The starting design is an 81-residue helical minibinder that sits against an acetyltransferase (GNAT) domain-containing protein from Bacillota. All structures here, and the effects of every edit, are computed rather than measured.

Target sequence: MHMIVIKEDVQLPFDQTLALFENVHWTAYTREPDILEKAIQNSLKVWTAWKGEQLVGLVRVVGDGLTIIYIQDILVLENYQRQGVGSQLLQKVLKEYQSVRQIILLTDDTDITQKFYEKNGLVQTADFQLMTYMKK

Starting design: PSERAKEILAALQAKLAEYEADPDSNPLKFAVIDLIEKLFGEEGLNRLYQGVDDDDLPYPEAKRRAVEEEGAKAGLLPPVQ

Here is the predicted structure of the unmutated complex.
């Protein structure tokens, strides 16, 4: 069985990347694949997770890399979830940008998701008297 | 097991003990991960993160278990029971 290897700065095979987004039910992005492809190209950094030659996950961040990092996507193929891939990807971001003042994200309000981020050392902004606003 | 591997293991065990005493230290967190990668490669990292995600282990326990299991597999530490 091939082990999971995290890579950075690799040329992403877009067919596998699109399949990853489809697998995790991000249909709004997959209906506009040209926009998704350009968004990924314009991102600050992408780490990818591989089992052999199969793309099984990725993390994509935007920001200036100095004062703010926004984690836009952490995606893992359903069959590879809960096997360490998500944490390994997230820890790559946290290590790379450990001196950056703001590392933030928005995510589902589910127990599984909260447990994942909190186990990896992130805190909810509400616990620090901060609020988040978004465009409707 | 090579002399270089034994040296890295000694550094890793020392750093792991420091980390266990101060698990919120970012430098210690990443130093232990780096030494696990240096000594055990991707197999060590996979073991570590599987412990966190699949077995719901806190990071200090996941790191210690990964070192013990991979160390035993490499012939650097006694077999894990």
């Amino acid at each position: 069985m091939h082990m999971i290897v995290i890579k950075e700065d690799v040329q992403l095979p877009f067919d596998q990347t699109l399949a990853l987004f489809e697998n995790v039910h991000w249909t709004a992005y997959t209906r506009e694949p040209d926009i998704l492809e350009k968004a990924i190209q314009n991102s600050l950094k992408v780490w990818t997770a591989w089992k052999g030659e199969q793309l099984v996950g990725l993390v994509r961040v935007v920001g200036d890399g100095l004062t703010i990092i926004y984690i836009q996507d952490i995606l893992v193929l359903e069959n590879y979830q809960r096997q360490g891939v998500g944490s390994q990807l997230l820890q790559k971001v946290l290590k790379e940008y450990q001196s950056v003042r703001q590392i933030i994200l928005l995510t589902d309000d589910t127990d599984i998701t909260q447990k994942f981020y909190e186990k990896n050392g992130l805190v909810q902004t509400a616990d620090f008297q901060l609020m988040t606003y978004m465009k409707k | 097991p090579s002399e270089r591997a034994k040296e890295i293991l000694a550094a890793l065990q020392a750093k792991l003990a420091e980390y266990e005493a101060d698990p919120d230290s970012n430098p210690l967190k990443f130093a232990v991960i780096d030494l696990i990668e240096k000594l055990f490669g991707e197999e060590g990292l996979n073991r570590l993160y599987q412990g966190v995600d699949d077995d719901d282990l806190p990071y200090p326990e996941a790191k210690r278990r990964a070192v013990e299991e991979e160390g035993a597999k490499a012939g650097l530490l006694p077999p894990v029971q």

The binder's second helix meets the target around Lys95. Its third runs from the target's N-terminal residues to the stretch from Arg82 to Gln91, while the following loop and fourth helix reach target Lys119 and Asn120. Each variant is made from the current lead, which at first is this design.

Problem: Binder Asp34 forms a salt bridge with target Lys95. Is binding lost on changing aspartate 34 to lysine?

Solution: Yes, predicted binding declines sharply, and the binder has no reliable placement. The likely cause is that two positive charges now face each other where opposite charges paired.

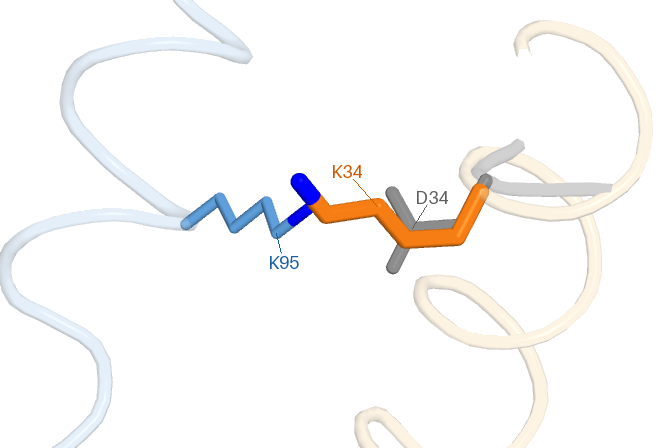
Aspartate 34 (gray) to lysine (orange), overlaid on the lead's pose, with target Lys95 in blue. These views use one predicted model apiece and draw its polar contacts as dashes; the discussion ignores those that don't recur across predictions.

Problem: Binder Asp53 rests against target Arg82 and Gly84, hydrogen bonding to the Gly84 backbone and to Ser87. Binder Asp56 forms a salt bridge with target Lys119. What verdict would you give aspartate 53 to valine plus aspartate 56 to glutamate?

Solution: Unfavourable; predicted binding goes far down, leaving the pose uncertain. Valine's side chain cannot hydrogen bond, and the longer glutamate may misplace the salt bridge, but their effects cannot be separated.

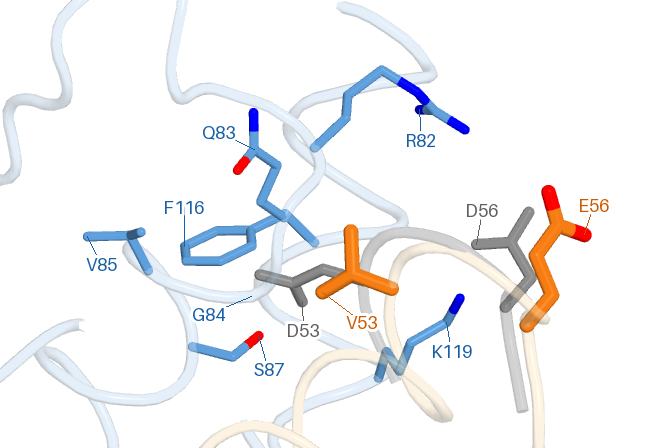
Aspartate 53 to valine and aspartate 56 to glutamate, near target Arg82, Gly84, Ser87 and Lys119.

Problem: Binder Asn46 touches target Ile4 and hydrogen bonds to its backbone. Binder Val52 lies against target Lys119 and bonds to it through the valine backbone. Is binding worse or better with asparagine 46 to methionine plus valine 52 to tryptophan?

Solution: Much worse, by prediction, and no dependable contacts emerge. Losing the amide's hydrogen bond, crowding by the large indole ring, or both could be responsible.

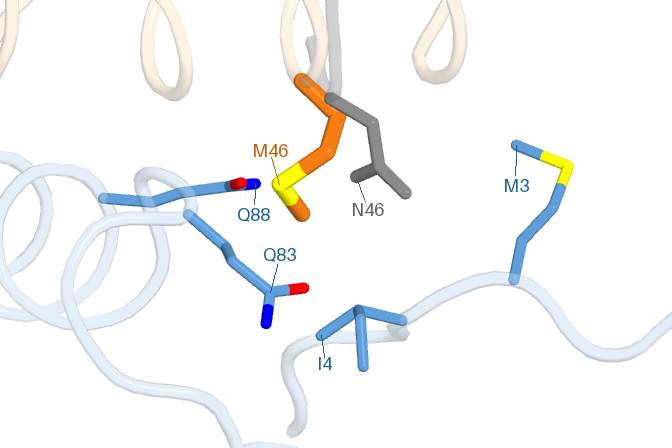
Asparagine 46 to methionine, with target Met3, Ile4, Gln83 and Gln88.

Problem: Binder Tyr49 lies across target Gly84, Ser87, Gln88 and Gln91. So if I change tyrosine 49 to glutamate, does binding go down?

Solution: Yes, modelled binding drops steeply, with no settled pose. A broad ring probably covers the surface beside the small glycine and serine in a way that a flexible, charged side chain cannot.

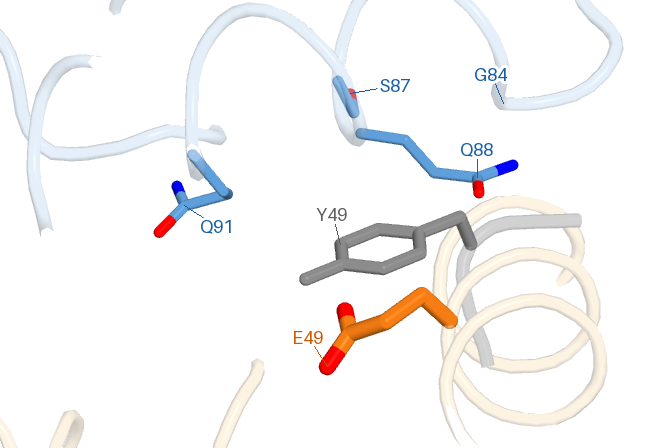
Tyrosine 49 to glutamate, with target Gly84, Ser87, Gln88 and Gln91.

Problem: Binder Glu42 contacts target Val5, and binder Glu43 contacts target Met3. True or false: glutamate 42 to lysine plus glutamate 43 to leucine changes binding very little.

Solution: False; predicted binding deteriorates greatly, and the interface becomes uncertain. Removing two acids and adding a base may suit this lysine-bearing site poorly, though neither glutamate has a salt bridge to lose.

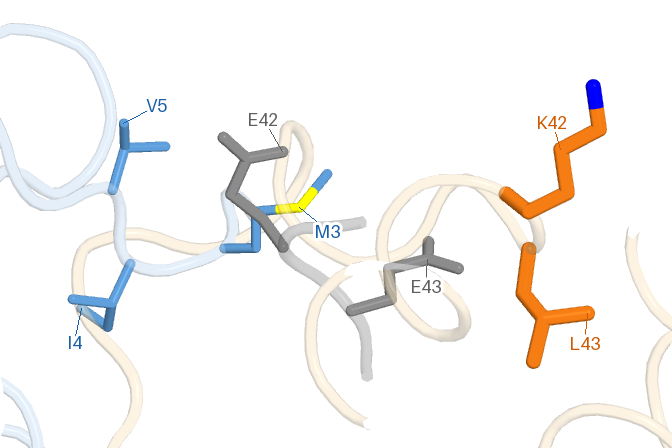
Glutamate 42 to lysine and glutamate 43 to leucine, overlaid on the lead's pose beside target Met3, Ile4 and Val5.

Problem: Binder Phe30 nestles against target Leu94, Lys95 and Gln98. I need a binder at least as good as the current lead. Does phenylalanine 30 to isoleucine clear that bar?

Solution: No, it is predicted to fall far short, without a trustworthy pose. Hydrophobicity alone seems insufficient, since isoleucine lacks the ring's reach and flat face.

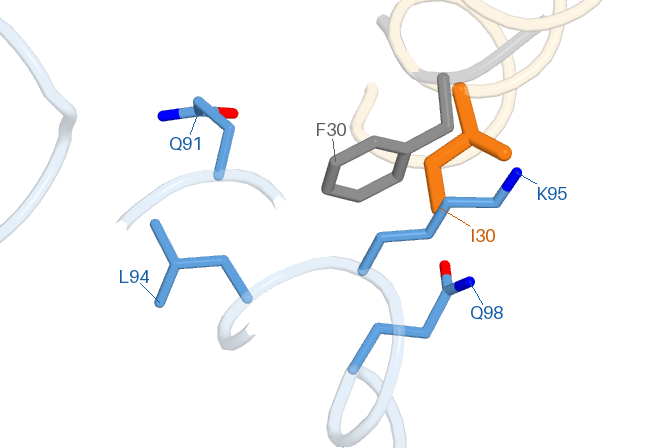
Phenylalanine 30 to isoleucine, overlaid on the lead's pose beside target Leu94, Lys95 and Gln98.

Problem: Return to binder Asn46 and its bond to the backbone of target Ile4. Is binding lost with asparagine 46 to methionine alone?

Solution: Yes, computed binding declines, and the placement is doubtful. Methionine presumably cannot replace the amide's hydrogen bond. The loss is milder than with Trp52 present in the binder, suggesting that the tryptophan adds harm of its own.

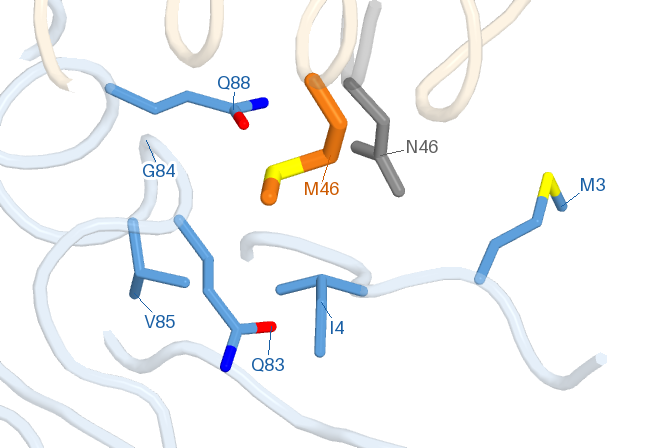
Asparagine 46 to methionine, with target Met3, Ile4, Gln83 to Val85, and Gln88.

Problem: A small polar residue could also face target Ile4 from that position. What verdict would you give asparagine 46 to serine?

Solution: Unfavourable; predicted binding goes down, and no clear pose results. Serine can hydrogen bond, but may be too short to reach the target backbone.

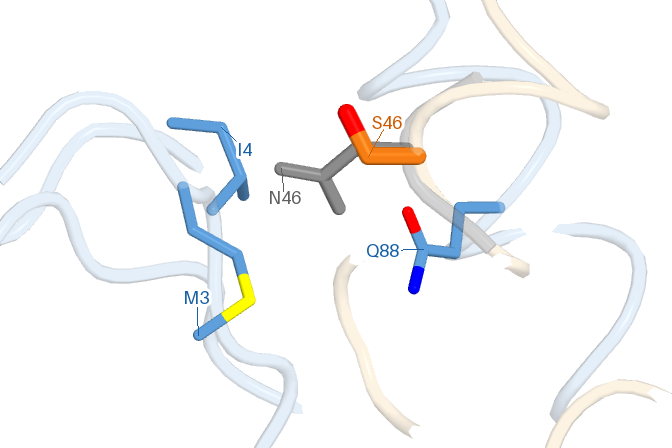
Asparagine 46 to serine, with target Met3, Ile4 and Gln88.

Problem: Consider again binder Phe30, against target Leu94, Lys95 and Gln98. Is binding worse or better with phenylalanine 30 to valine?

Solution: Far worse in the prediction, with no reliable contacts to inspect. Like isoleucine, this short, branched side chain probably leaves the ring's space unfilled.

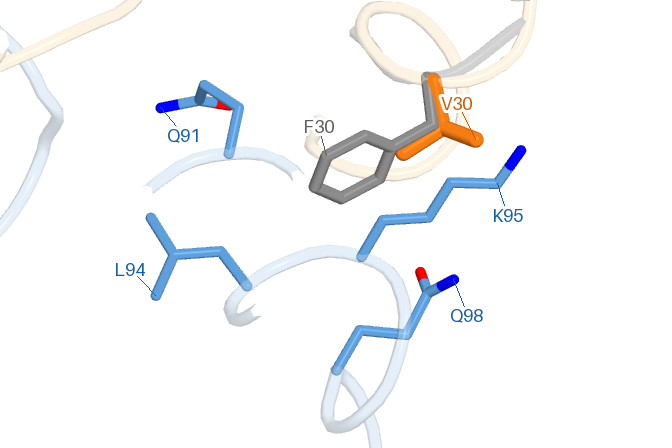
Phenylalanine 30 to valine, overlaid on the lead's pose beside target Leu94, Lys95 and Gln98.

Problem: Binder Asn46 offers an amide to the backbone of target Ile4. So if I change asparagine 46 to glutamine, also an amide, does binding go down?

Solution: Yes, expected binding drops heavily, and the pose is unresolved. One extra methylene may carry the amide past its partner, so length appears to matter alongside chemistry.

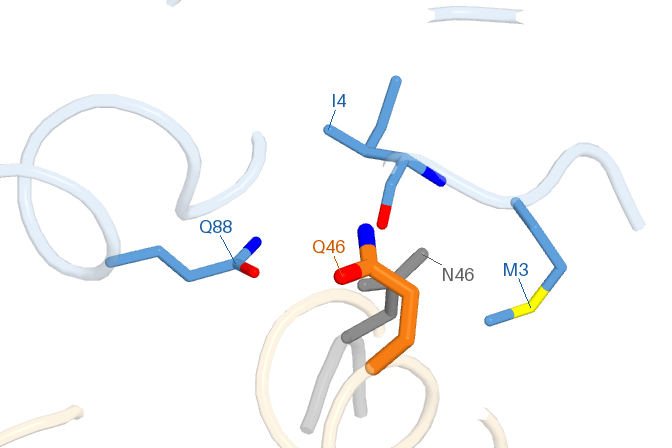
Asparagine 46 to glutamine, with target Met3, Ile4 and Gln88.

Problem: Binder Asp34 pairs with target Lys95. True or false: compared with the current lead, aspartate 34 to valine changes binding very little.

Solution: False; modelled binding deteriorates severely, with no convincing placement. Valine brings no charge repulsion, so this result and the lysine variant together suggest that the salt bridge itself is needed.

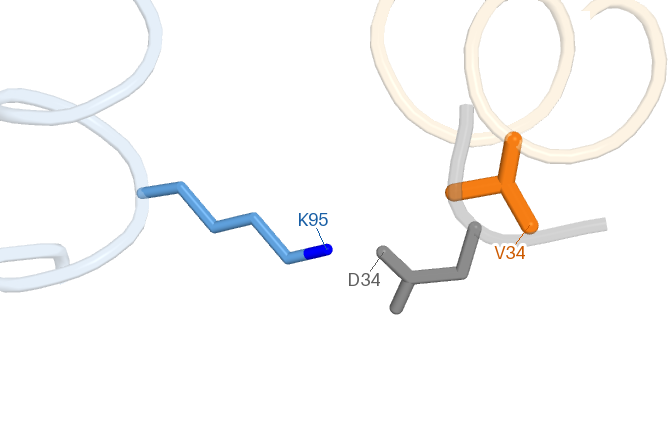
Aspartate 34 to valine, with target Lys95.

Problem: Binder Asn46 bonds to target Ile4, while binder Leu57, in a loop, only grazes target Lys119. Does asparagine 46 to glutamate plus leucine 57 to arginine at least match the current lead?

Solution: No, it falls far short in predicted binding, and its pose is unclear. Glutamate is longer than asparagine and lacks its hydrogen bond donor, while arginine may repel target Lys119. Either could contribute.

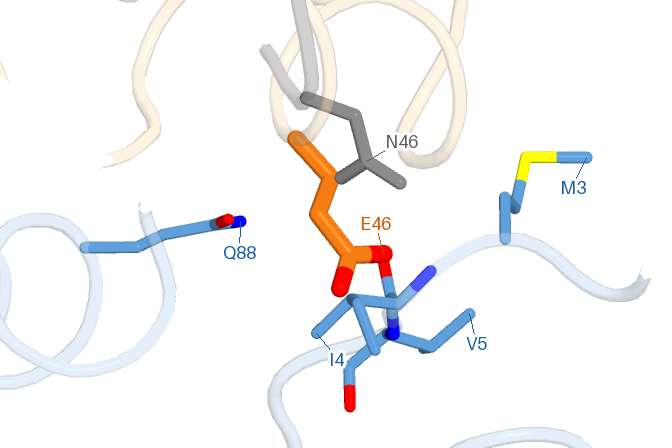
Asparagine 46 to glutamate, overlaid on the lead's pose beside target Met3, Ile4, Val5 and Gln88.

Problem: Binder Glu42 leans on target Val5, and binder Asp54 just brushes target Arg82. Is binding lost with glutamate 42 to aspartate plus aspartate 54 to alanine?

Solution: No, a large gain is predicted, and this variant becomes the current lead. Binder Asp42 only skims target Met3, Ile4 and Val5, while binder Ala54 makes a backbone-to-backbone hydrogen bond with target Arg82. Smaller side chains may let the third helix seat better, though neither edit can take the credit alone.

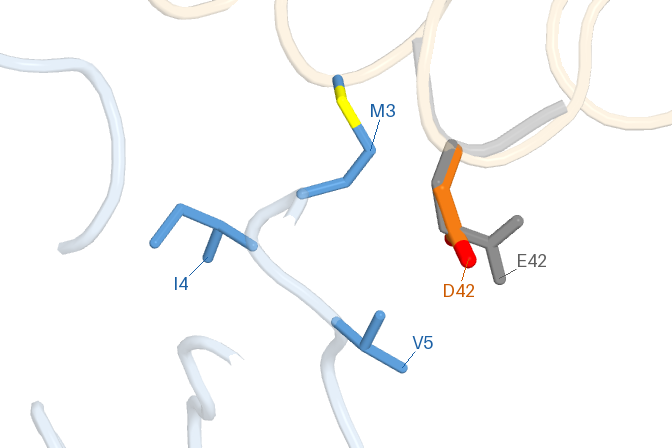
Glutamate 42 to aspartate, with target Met3, Ile4 and Val5.

Problem: Binder Lys63, in the fourth helix, has no lasting contact with the target. What verdict would you give lysine 63 to methionine?

Solution: Favourable; predicted binding goes up, and the edit is carried forward. Methionine makes no consistent contact either, but binder Tyr59 gains a hydrogen bond to target Gln91. The effect is probably indirect, perhaps through packing within the binder.

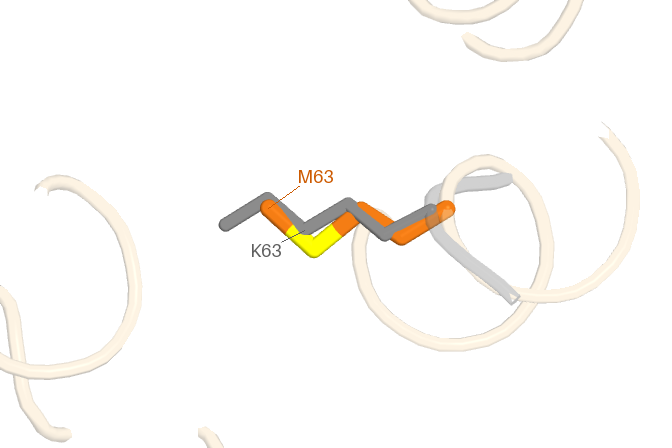
Lysine 63 to methionine, with no target residue close enough to draw.

Problem: Binder Tyr49 covers target Gly84, Ser87, Gln88 and Gln91, and binder Val52 has its contact and backbone bond with target Lys119. Is binding worse or better with tyrosine 49 to leucine plus valine 52 to tyrosine?

Solution: Much worse, as computed, with no secure pose. Losing the ring at 49 and adding bulk at 52 both echo earlier losses, so either may be at fault.

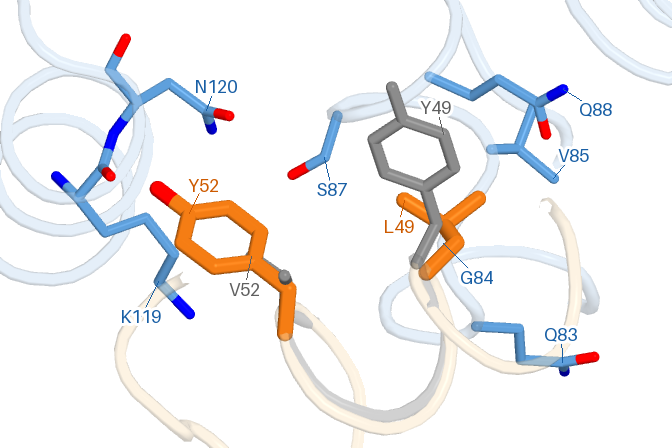
Tyrosine 49 to leucine and valine 52 to tyrosine, overlaid on the lead's pose near target Gly84, Ser87, Gln88 and Lys119.

Problem: Binder Lys73, in the fourth helix, makes no persistent contact with the target. So if I change lysine 73 to glutamate, does binding go down?

Solution: No, predicted binding holds about steady, and the current lead keeps its lysine. The glutamate also stays clear of the target, which likely explains the tolerance. Binder Tyr59 loses its bond to target Gln91, so that bond is a doubtful explanation for the gain from methionine 63.

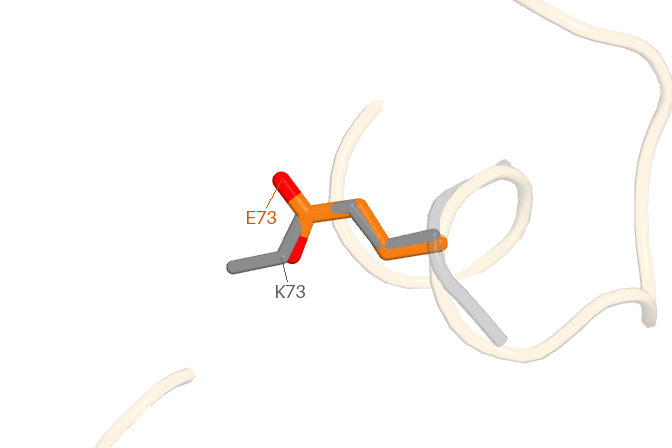
Lysine 73 to glutamate, with no target residue near enough to show.

Problem: Binder Asp53 touches target Arg82 and Gly84, bonding to the Gly84 backbone and to Ser87. True or false: aspartate 53 to glutamate changes binding very little.

Solution: False; predicted binding improves, and the edit joins the current lead. Glutamate hydrogen bonds to the backbones of target Gln83, Gly84 and Ser87, and to the Ser87 side chain. Its extra reach likely sets the carboxylate at the start of the target helix, where free backbone NH groups welcome negative charge. Meanwhile, a backbone bond to target Lys119 shifts from binder Val52 to Asp56, and binder Tyr59 loses its bond to target Gln91.

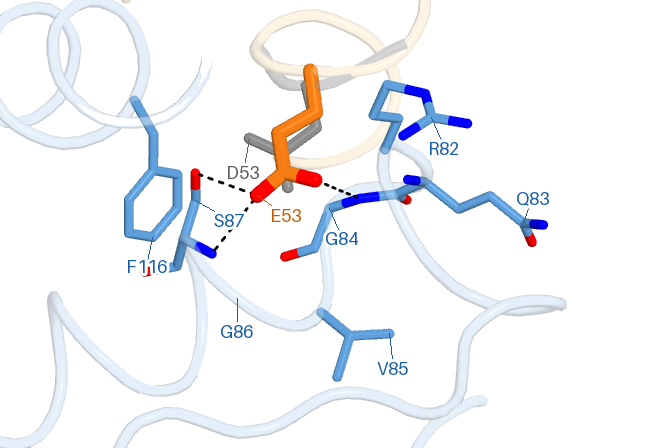
Aspartate 53 to glutamate, with target Arg82 through Ser87 and Phe116.

Problem: Binder Phe30 sits against target Leu94, Lys95 and Gln98, while binder Glu37 scarcely reaches target Lys92. I need to equal the current lead. Does phenylalanine 30 to tyrosine plus glutamate 37 to leucine clear that bar?

Solution: No, predicted binding falls short. Binder Tyr30 keeps contact with target Lys95 and Gln98 but trades packing against Leu94 for a hydrogen bond to its backbone. Binder Leu37 makes no regular contact, and binder Lys29 loses a hydrogen bond to target Gln91. The hydroxyl may displace the ring, or the acid near target Lys92 may be missed.

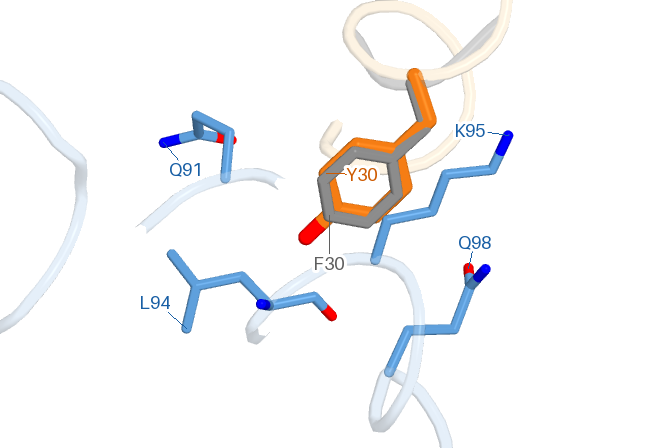
Phenylalanine 30 to tyrosine, with target Gln91, Leu94, Lys95 and Gln98.

The best design of the series carries glutamate 42 to aspartate, aspartate 53 to glutamate, aspartate 54 to alanine and lysine 63 to methionine. It ranks far above the start in predicted binding, with a confidently modelled interface.

Final design: PSERAKEILAALQAKLAEYEADPDSNPLKFAVIDLIEKLFGDEGLNRLYQGVEADDLPYPEAMRRAVEEEGAKAGLLPPVQ

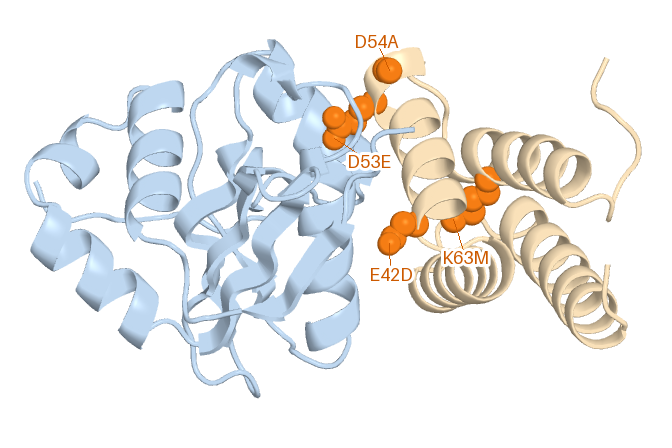
The final complex, with the target pale blue, the binder pale orange and side chains that differ from the start as orange spheres.

What does this target want? The predictions favour aromatic rings at two binder positions: Phe30 against target Leu94, Lys95 and Gln98, and Tyr49 along the surface from target Gly84 to Gln91. They favour an acid at 34 for target Lys95, asparagine at 46 for the backbone of target Ile4, and glutamate at 53 for the start of the target helix. Binder Asp42 and Ala54 are favoured as a pair, and Met63 apparently helps indirectly. In the final model, binder Asp56 also pairs with target Lys115 and Lys119, and binder Tyr59 bonds to target Asn120, though neither position is tested alone.

The predictions argue against replacing either ring with a smaller side chain, removing the acid at 34, or changing the length or chemistry of binder Asn46. Less certainly, because the evidence comes from paired edits, they also discourage a bulky aromatic at 52, a hydrophobic residue at 53 and added positive charge at 42 or 57.